Substitutions in a nanobody directed at a Luteitalea arabinanase C-terminal domain-containing protein

A loop proline, set between a glutamate and an arginine, marks the target site at which the starting nanobody is modelled. The target is the extracellular endo-alpha-(1->5)-L-arabinanase C-terminal domain-containing protein of Luteitalea, and the sequence used may represent one domain of it. The binder is a 119-residue VHH. All structures and effects on binding described here are computed predictions, not measurements.

Target sequence: MRQKLSMIAAVLAFAVASLHAADVTGKWTAQVAGRDGQTREQTFTLKADGEKLTGTTSGMQGGADVEIKDGTVKGDDIAFTVVRSFQGQEVKILYKGKVSAGEIKFTSQREGGEPREFTAKRVTS

Starting binder sequence: QVQLQESGGGLVQAGGSLRLSCAASGTIGTFIYAGWYRQAPGKQREWVAGILSGGSLFYADFVKGRFTISRDNAKNTVFLQMNSLKPEDTAVYYCNRRYTYGGQPFSPWGKGTQVTVSS

Modelled complex:
């Protein structure tokens, strides 16, 4: 019956969309330029739970990991805030990412500052 | 090497408009980012607006819709359209660009153009 095949296809399309939306969960690594012009590894450990995104990112200069805040997932788009201390002042950094297979293309922007782009790769082991 | 030249500054009354240009010449690598910055006397340089290679536009909060950044790829020129100018917009405006060439990043600055807004 043609209607039964249509129902099966609709269910598979829904399942694929759901799995793609959850694919951001995992560990990610990027090489990001620092203030001194040298590139440093930055890692992100992310967990999607519906439209909520939680996780951590690496601390500065070997410091403890920092919890992300206000994390969201909408389709392939993620966003979150990281608060870091620079010279005794707290600075908010907004991250926005587009997730694809094995990559997240990020922009980051501190308040009042220029945007930066970098690409994170999924850590597979 | 990339050389940057700003133009379009000048004296204008409050509420008026100016259009700044930033022309790039020389050996041009892969474009990454261009931004406008400003520095008033006695103040630190501050970011105004930026454009990324993918076309995304970014503005500082104080712009509040008054300025528009754009890019003409064919002429290697970046613009800042400034409308509804206020005396506090008085500053030297600088263009900064980021490129890669041979895998190496570089970030030249222009010499700046003066914008003076009288009340």
């Amino acid at each position: 019956m043609r209607q039964k095949l249509s129902m099966i296809a609709a269910v598979l399309a829904f399942a694929v969309a759901s799995l793609h939306a959850a694919d951001v969960t995992g560990k990610w690594t990027a090489q990001v330029a620092g203030r001194d012009g040298q590139t440093r590894e930055q890692t992100f450990t992310l967990k999607a739970d519906g439209e909520k995104l939680t996780g951590t990112t690496s601390g500065m200069q070997g410091g403890a990991d920092v919890e992300i805040k206000d994390g969201t997932v909408k389709g392939d788009d993620i966003a979150f805030t990281v608060v870091r201390s620079f010279q005794g002042q707290e600075v908010k950094i907004l991250y926005k990412g587009k997730v694809s297979a094995g990559e997240i293309k990020f922009t980051s922007q501190r308040e009042g500052g220029e945007p930066r782009e970098f690409t994170a790769k999924r850590v597979t082991s | 090497q990339v050389q940057l030249q700003e133009s379009g500054g000048g004296l204008v009354q409050a509420g008026g408009s100016l259009r700044l240009s930033c022309a790039a010449s020389g050996t041009i690598g892969t474009f990454i980012y261009a931004g406008w910055y400003r520095q008033a006397p006695g103040k630190q340089r501050e970011w105004v607006a930026g454009i990324l290679s993918g076309g995304s536009l970014f503005y500082a909060d104080f712009v509040k819709g008054r300025f528009t950044i754009s890019r003409d790829n064919a002429k290697n020129t970046v613009f800042l359209q400034m409308n509804s100018l206020k005396p506090e917009d008085t500053a030297v405006y600088y263009c900064n660009r980021r490129y890669t060439y041979g895998g190496q990043p570089f970030s030249p600055w222009g010499k700046g153009t003066q914008v003076t807004v009288s009340s």

Residues are numbered sequentially along each chain, not by an antibody scheme. In the starting design, target Pro115 is surrounded by the binder's Tyr33 (CDR1), Trp47 (framework), and Leu52 and Phe58 (CDR2). Target Glu114 forms a hydrogen bond with framework Tyr37 and a salt bridge with Arg98 of CDR3. Every substitution below is in the binder, and each variant is built from, and compared with, the best design so far.

(1) Leu52 to Pro is combined with Arg98 to Lys. The leucine rests against target Pro115 and Glu117, while the arginine pairs with target Glu114 and lies near the similarly charged target Arg116. The variant scores far below the starting design and is dropped. It has no reliable modelled placement. Proline may distort the CDR2 backbone, but the substitutions are not tested separately.

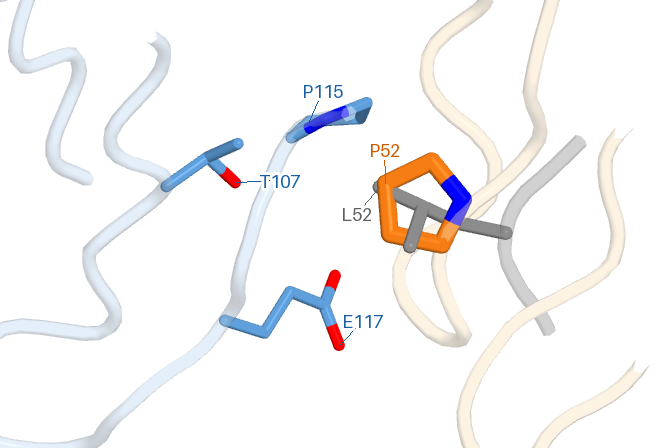
Leu52 to Pro, with the old side chain in gray, the new one in orange, and target Thr107, Pro115 and Glu117 in blue. Here and below, any dashes link polar atoms that lie close in one sampled model; a bond that most other predictions lack is treated as absent in the text.

(2) Tyr33 to Phe alters a ring lying against target Glu114 and Pro115, and Arg98 to Gly replaces the salt-bridge partner of that glutamate. Predicted affinity falls sharply. The binding geometry becomes uncertain. Glycine cannot supply a countercharge for the glutamate, which may contribute alongside the change to the ring.

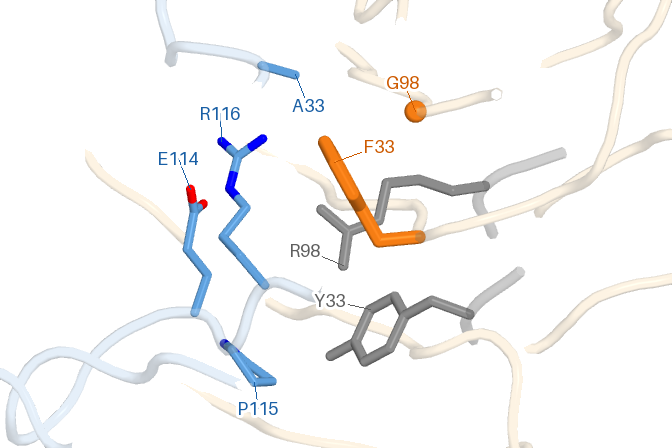
Tyr33 to Phe and Arg98 to Gly, with target Ala33, Glu114, Pro115 and Arg116.

(3) This variant carries Leu52 to Val, Phe58 to Tyr and Arg98 to His. The original leucine and phenylalanine both touch target Pro115, and the arginine pairs with target Glu114. It scores far below the starting design, and no dependable complex emerges. Valine's shorter reach and histidine's mostly neutral state are plausible causes, although neither is isolated.

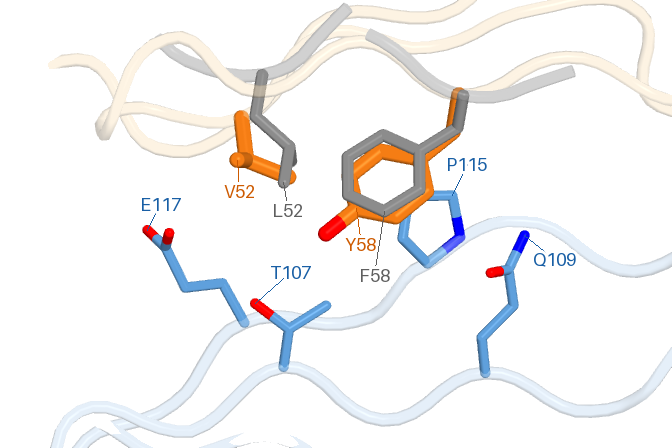
Leu52 to Val and Phe58 to Tyr, with target Thr107, Gln109, Pro115 and Glu117.

(4) Leu52 to Pro and Phe58 to Val change the CDR2 side chains that cover target Pro115. A large fall in predicted affinity follows, and the binder cannot be placed with confidence. Both replacements are smaller, so they may leave the target's proline ring poorly enclosed.

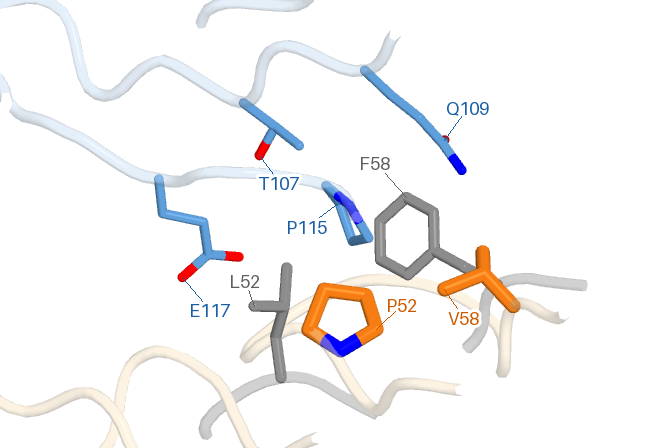
Leu52 to Pro and Phe58 to Val beside target Thr107, Gln109, Pro115 and Glu117.

(5) Tyr33 to Trp is paired with Phe58 to Leu. Both original rings contact target Pro115, and the tyrosine also meets target Glu114. The variant scores far below the starting design. Its orientation on the target is unresolved. Aromatic faces stack well against proline, and enlarging one while removing another may spoil that fit.

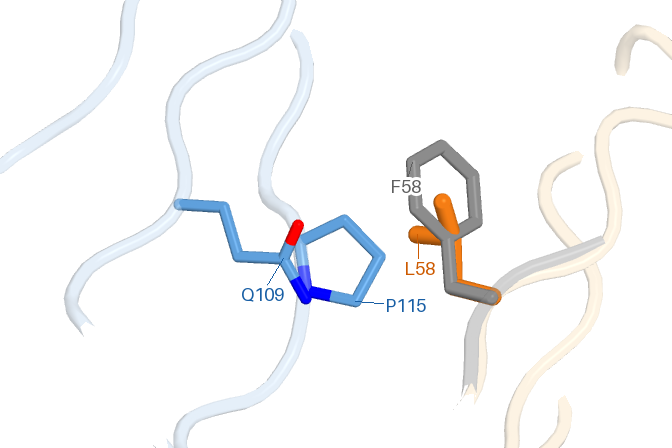
Phe58 to Leu, with the variant laid onto the earlier design's pose near target Gln109 and Pro115.

(6) Ser53 to Arg changes a CDR2 residue that only grazes target Glu117. Predicted affinity is essentially unchanged, and the starting design is retained. The arginine makes equally marginal contact and forms no salt bridge, which probably explains why the complementary charge adds nothing. Elsewhere, binder Arg98 no longer lies close to target Arg116.

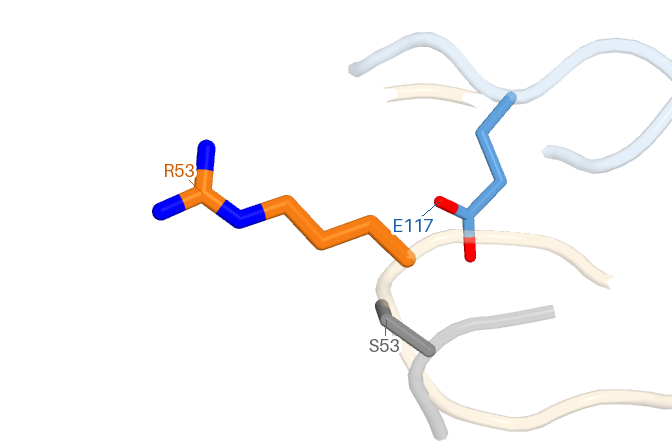
Ser53 to Arg beside target Glu117.

(7) Tyr33 to Phe is made alone, on the ring that contacts target Glu114 and Pro115. Predicted affinity falls steeply, and no trustworthy binding mode remains. Only a hydroxyl is removed, and it has no identified hydrogen bond to the target, so the contacts do not explain the loss. This substitution could by itself account for the result of variant 2.

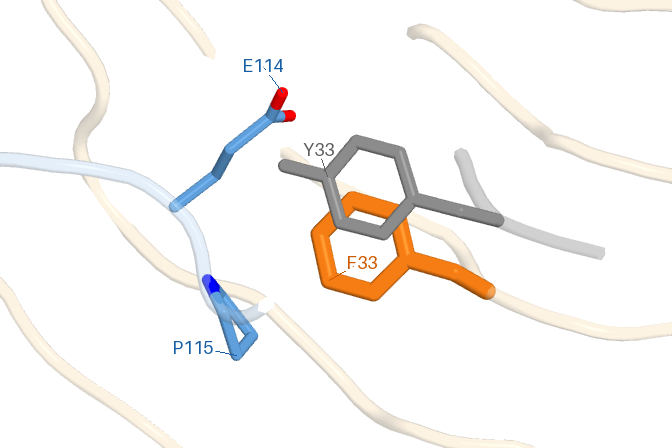
Tyr33 to Phe beside target Glu114 and Pro115.

(8) Tyr33 to Trp now accompanies Phe58 to Gly, again changing rings that flank target Pro115. The result scores far below the starting design. The complex is too uncertain for contacts to be read. Glycine offers the proline no side chain and tryptophan may be too bulky, but their shares cannot be separated.

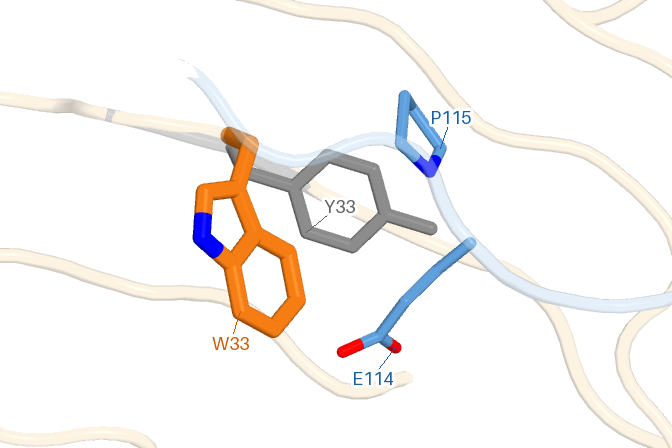
Tyr33 to Trp, with the variant superimposed on the earlier design's pose near target Glu114 and Pro115.

(9) Tyr33 to Val, Leu52 to Phe and Ser53 to Glu are made together. Between them, the tyrosine and leucine cover target Glu114, Pro115 and Glu117, and the serine brushes the last of these. Predicted affinity falls by a wide margin, with no credible placement of the binder. Altered packing around the proline and an added negative charge near target Glu117 could both contribute.

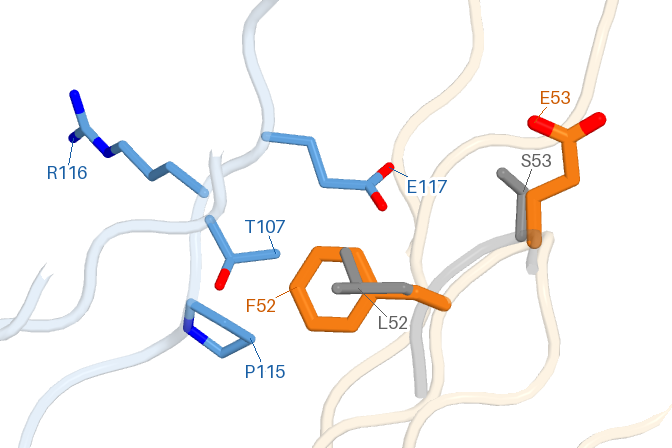
Leu52 to Phe and Ser53 to Glu, laid onto the earlier design's pose with target Thr107, Pro115, Arg116 and Glu117.

(10) Leu52 to Gly and Phe58 to Trp redistribute bulk between CDR2 positions that touch target Pro115. The variant scores far below the starting design and lacks a well-defined bound arrangement. A larger ring at position 58 apparently cannot stand in for the leucine, and it may carry a cost of its own.

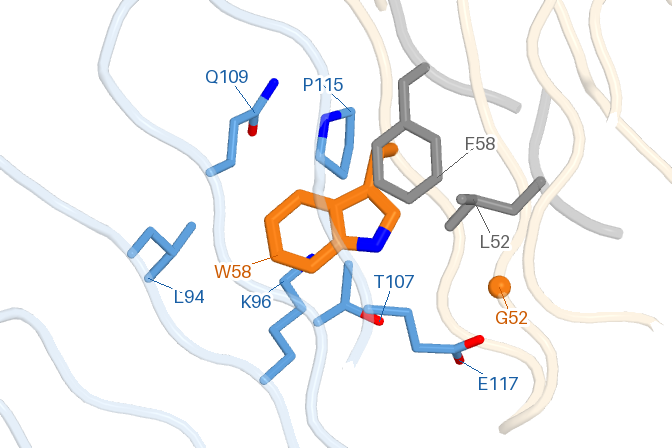
Phe58 to Trp and Leu52 to Gly, with target residues including Thr107, Gln109, Pro115 and Glu117.

(11) Leu52 to Phe alone changes the side chain lying against target Pro115 and Glu117. Predicted affinity falls, leaving the starting design as the best design so far. The variant's position on the target is uncertain. Since both residues are hydrophobic, the preference for leucine probably reflects shape.

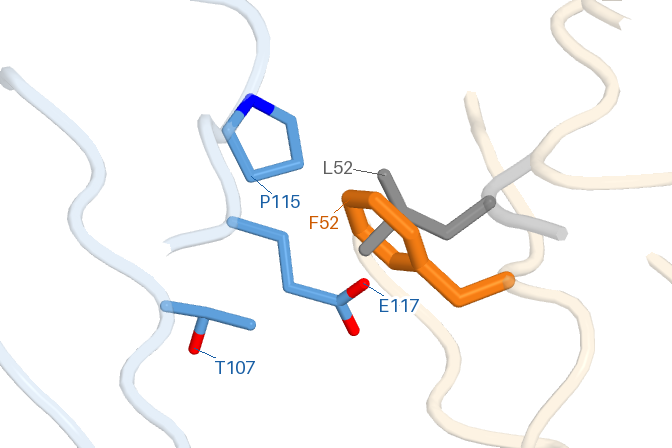
Leu52 to Phe beside target Thr107, Pro115 and Glu117.

(12) Arg98 to Lys and Pro105 to Tyr both lie in CDR3. The arginine pairs with target Glu114 near target Arg116, whereas the proline has no consistent target contact. The variant scores above the starting design, and both substitutions are carried forward. Lys98 keeps the salt bridge without the close approach of like charges, and Tyr105 settles against target Gly37, where the lack of a side chain leaves backbone accessible to a ring. Reduced repulsion, added packing or both may be responsible.

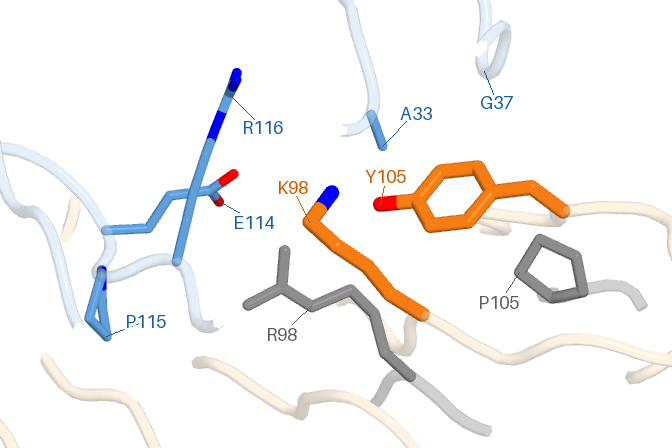
Arg98 to Lys and Pro105 to Tyr, with target Ala33, Gly37, Glu114, Pro115 and Arg116.

(13) Ile32 to Val in CDR1 joins Ser53 to Arg in CDR2 and Thr100 to Tyr in CDR3. In the best design so far, Ser53 forms a hydrogen bond with target Glu117, and the other two make no persistent contact. Predicted affinity rises, and all three substitutions are kept. The backbones of binder Arg53 and Gly54 now hydrogen-bond to target Glu117, Tyr100 skims target Ala33 and Gly37, and Val32 still has no lasting contact. Better backbone engagement of the glutamate is a possible reason, but no single substitution can be credited, and Ser53 to Arg alone is neutral in variant 6.

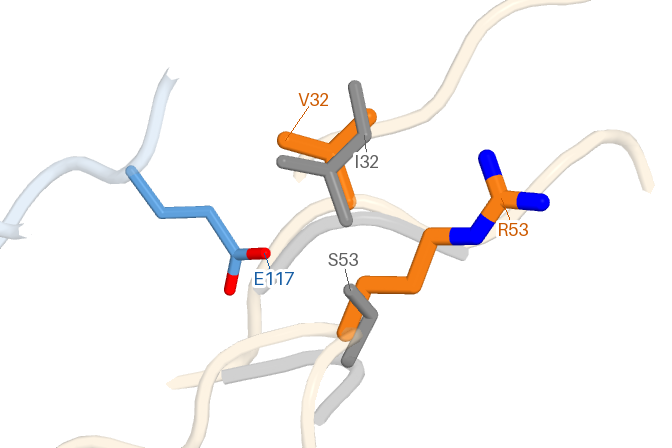
Ser53 to Arg and Ile32 to Val, with target Glu117.

(14) This variant combines Leu52 to Gln, Arg53 to Asn and Tyr105 to Asn. The leucine now spans target Pro115, Arg116 and Glu117, the arginine's backbone bonds to that glutamate, and the tyrosine covers target Gly37. It scores far below variant 13 and is discarded. No reliable complex is predicted. Exchanging packing side chains for polar amides probably removes useful nonpolar surface.

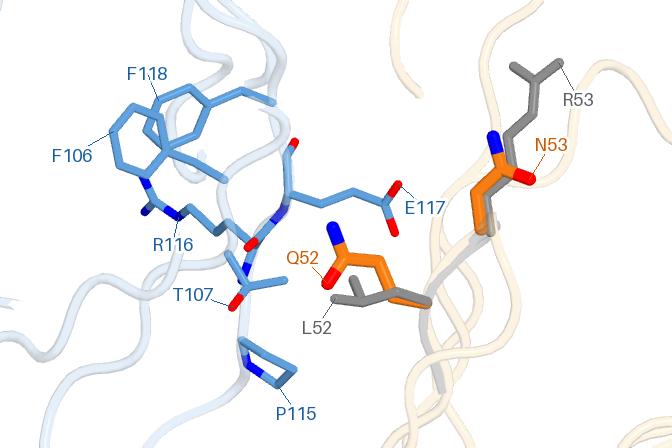
Leu52 to Gln and Arg53 to Asn, laid onto the earlier design's pose with target residues including Pro115, Arg116 and Glu117.

(15) Leu52 to Gly is tested alone, at the contact with target Pro115, Arg116 and Glu117. Predicted affinity falls sharply, so variant 13 stands. Gly52 retains only a faint contact with target Glu117, and binder Gly54 loses its backbone hydrogen bond to that residue. The leucine therefore seems both to cover the proline and to hold the adjoining CDR2 backbone in place.

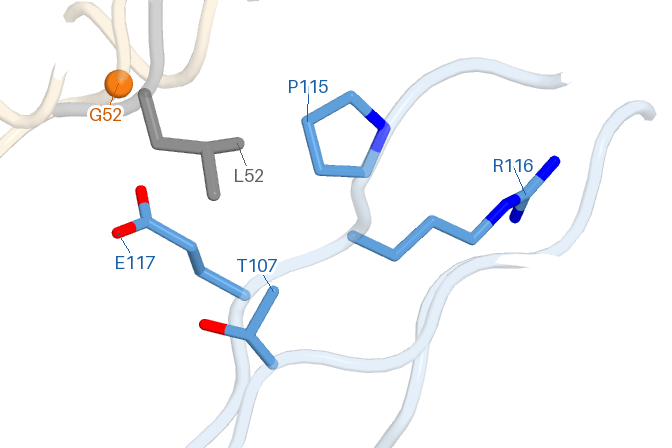
Leu52 to Gly beside target Thr107, Pro115, Arg116 and Glu117.

(16) Leu52 to Tyr places a phenol ring where the leucine meets target Pro115, Arg116 and Glu117. The variant scores far below the best design so far and is not kept. The binder shifts: Tyr52 hydrogen-bonds to the backbone of target Pro115, Trp47 forms a backbone-to-backbone hydrogen bond with target Gly112, and Phe58 reaches target Glu117. However, binder Tyr33 leaves the proline and Gly54 loses its bond to the glutamate. The larger ring probably displaces a close fit that the new contacts cannot replace.

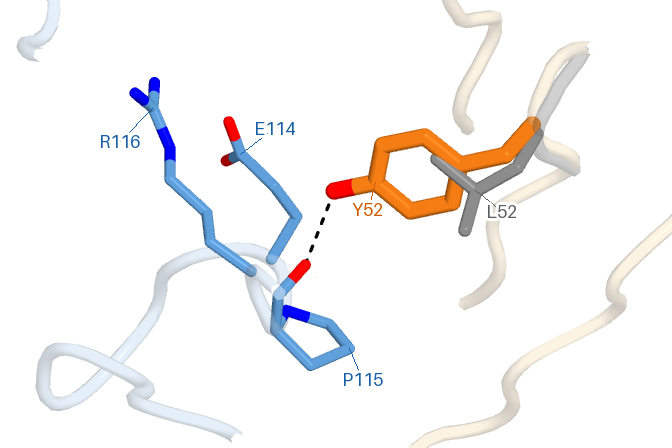
Leu52 to Tyr, with the old binder laid onto the new pose near target Glu114, Pro115 and Arg116.

(17) Gly54 to Ser adds a small side chain to a CDR2 residue whose backbone bonds to target Glu117. Predicted affinity rises, and the substitution is retained. Ser54 preserves the backbone interaction and also hydrogen-bonds to the glutamate through its side chain. A short hydroxyl donor likely suits the carboxylate because it can reach it without disturbing the neighbouring packing.

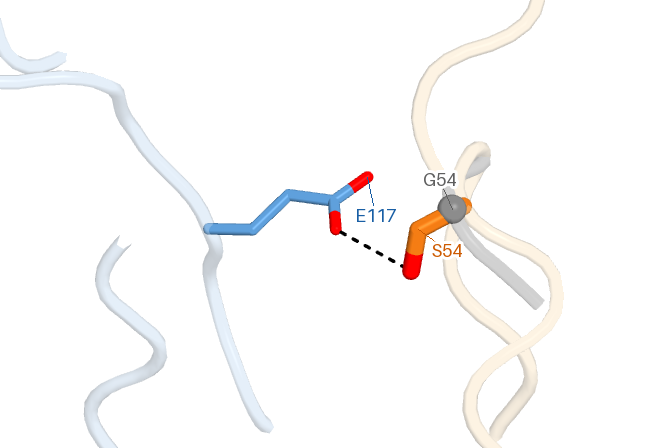
Gly54 to Ser beside target Glu117.

Variant 17 is the best design overall. It scores far above the starting design, and its interface is predicted with confidence. It carries Ile32 to Val, Ser53 to Arg, Gly54 to Ser, Arg98 to Lys, Thr100 to Tyr and Pro105 to Tyr.

Final binder sequence: QVQLQESGGGLVQAGGSLRLSCAASGTIGTFVYAGWYRQAPGKQREWVAGILRSGSLFYADFVKGRFTISRDNAKNTVFLQMNSLKPEDTAVYYCNRKYYYGGQYFSPWGKGTQVTVSS

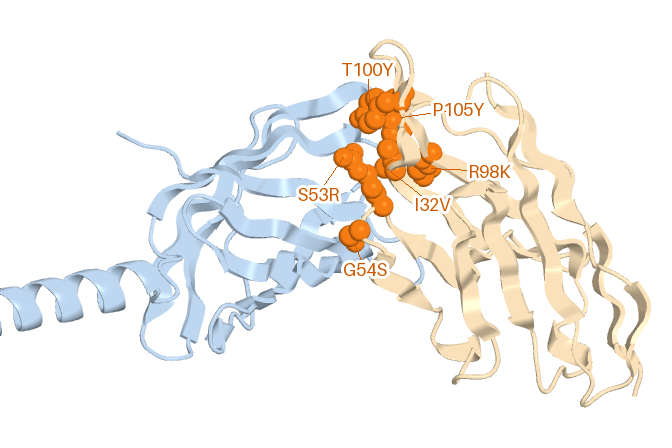
The whole final complex, with the target in pale blue, the binder in pale orange and side chains that differ from the start as orange spheres.

The predictions favor a binder that encloses target Pro115 with Tyr33, Trp47, Leu52 and Phe58. Single substitutions indicate that position 33 needs tyrosine over phenylalanine, and that position 52 prefers a medium-sized aliphatic side chain to glycine or an aromatic ring. Support for Phe58, which also touches target Thr107 in the final design, is less direct because it is only changed in combinations. Trp47 is never varied.

Around this core, the predictions favor polar partners for the target's glutamates. Target Glu114 is met by the binder's unvaried Tyr37 and a positive charge at position 98, lysine in the best design. Target Glu117 is met by the binder backbone at positions 53 and 54 and by a small hydroxyl side chain at 54. A tyrosine at binder position 105 extends the interface to target Gly37, although its benefit is not separated from that of Lys98. The changes to avoid are those that resize or reshape the side chains around the proline, even when they offer a new hydrogen bond, and, on the evidence of combined substitutions only, those that remove the positive charge facing target Glu114.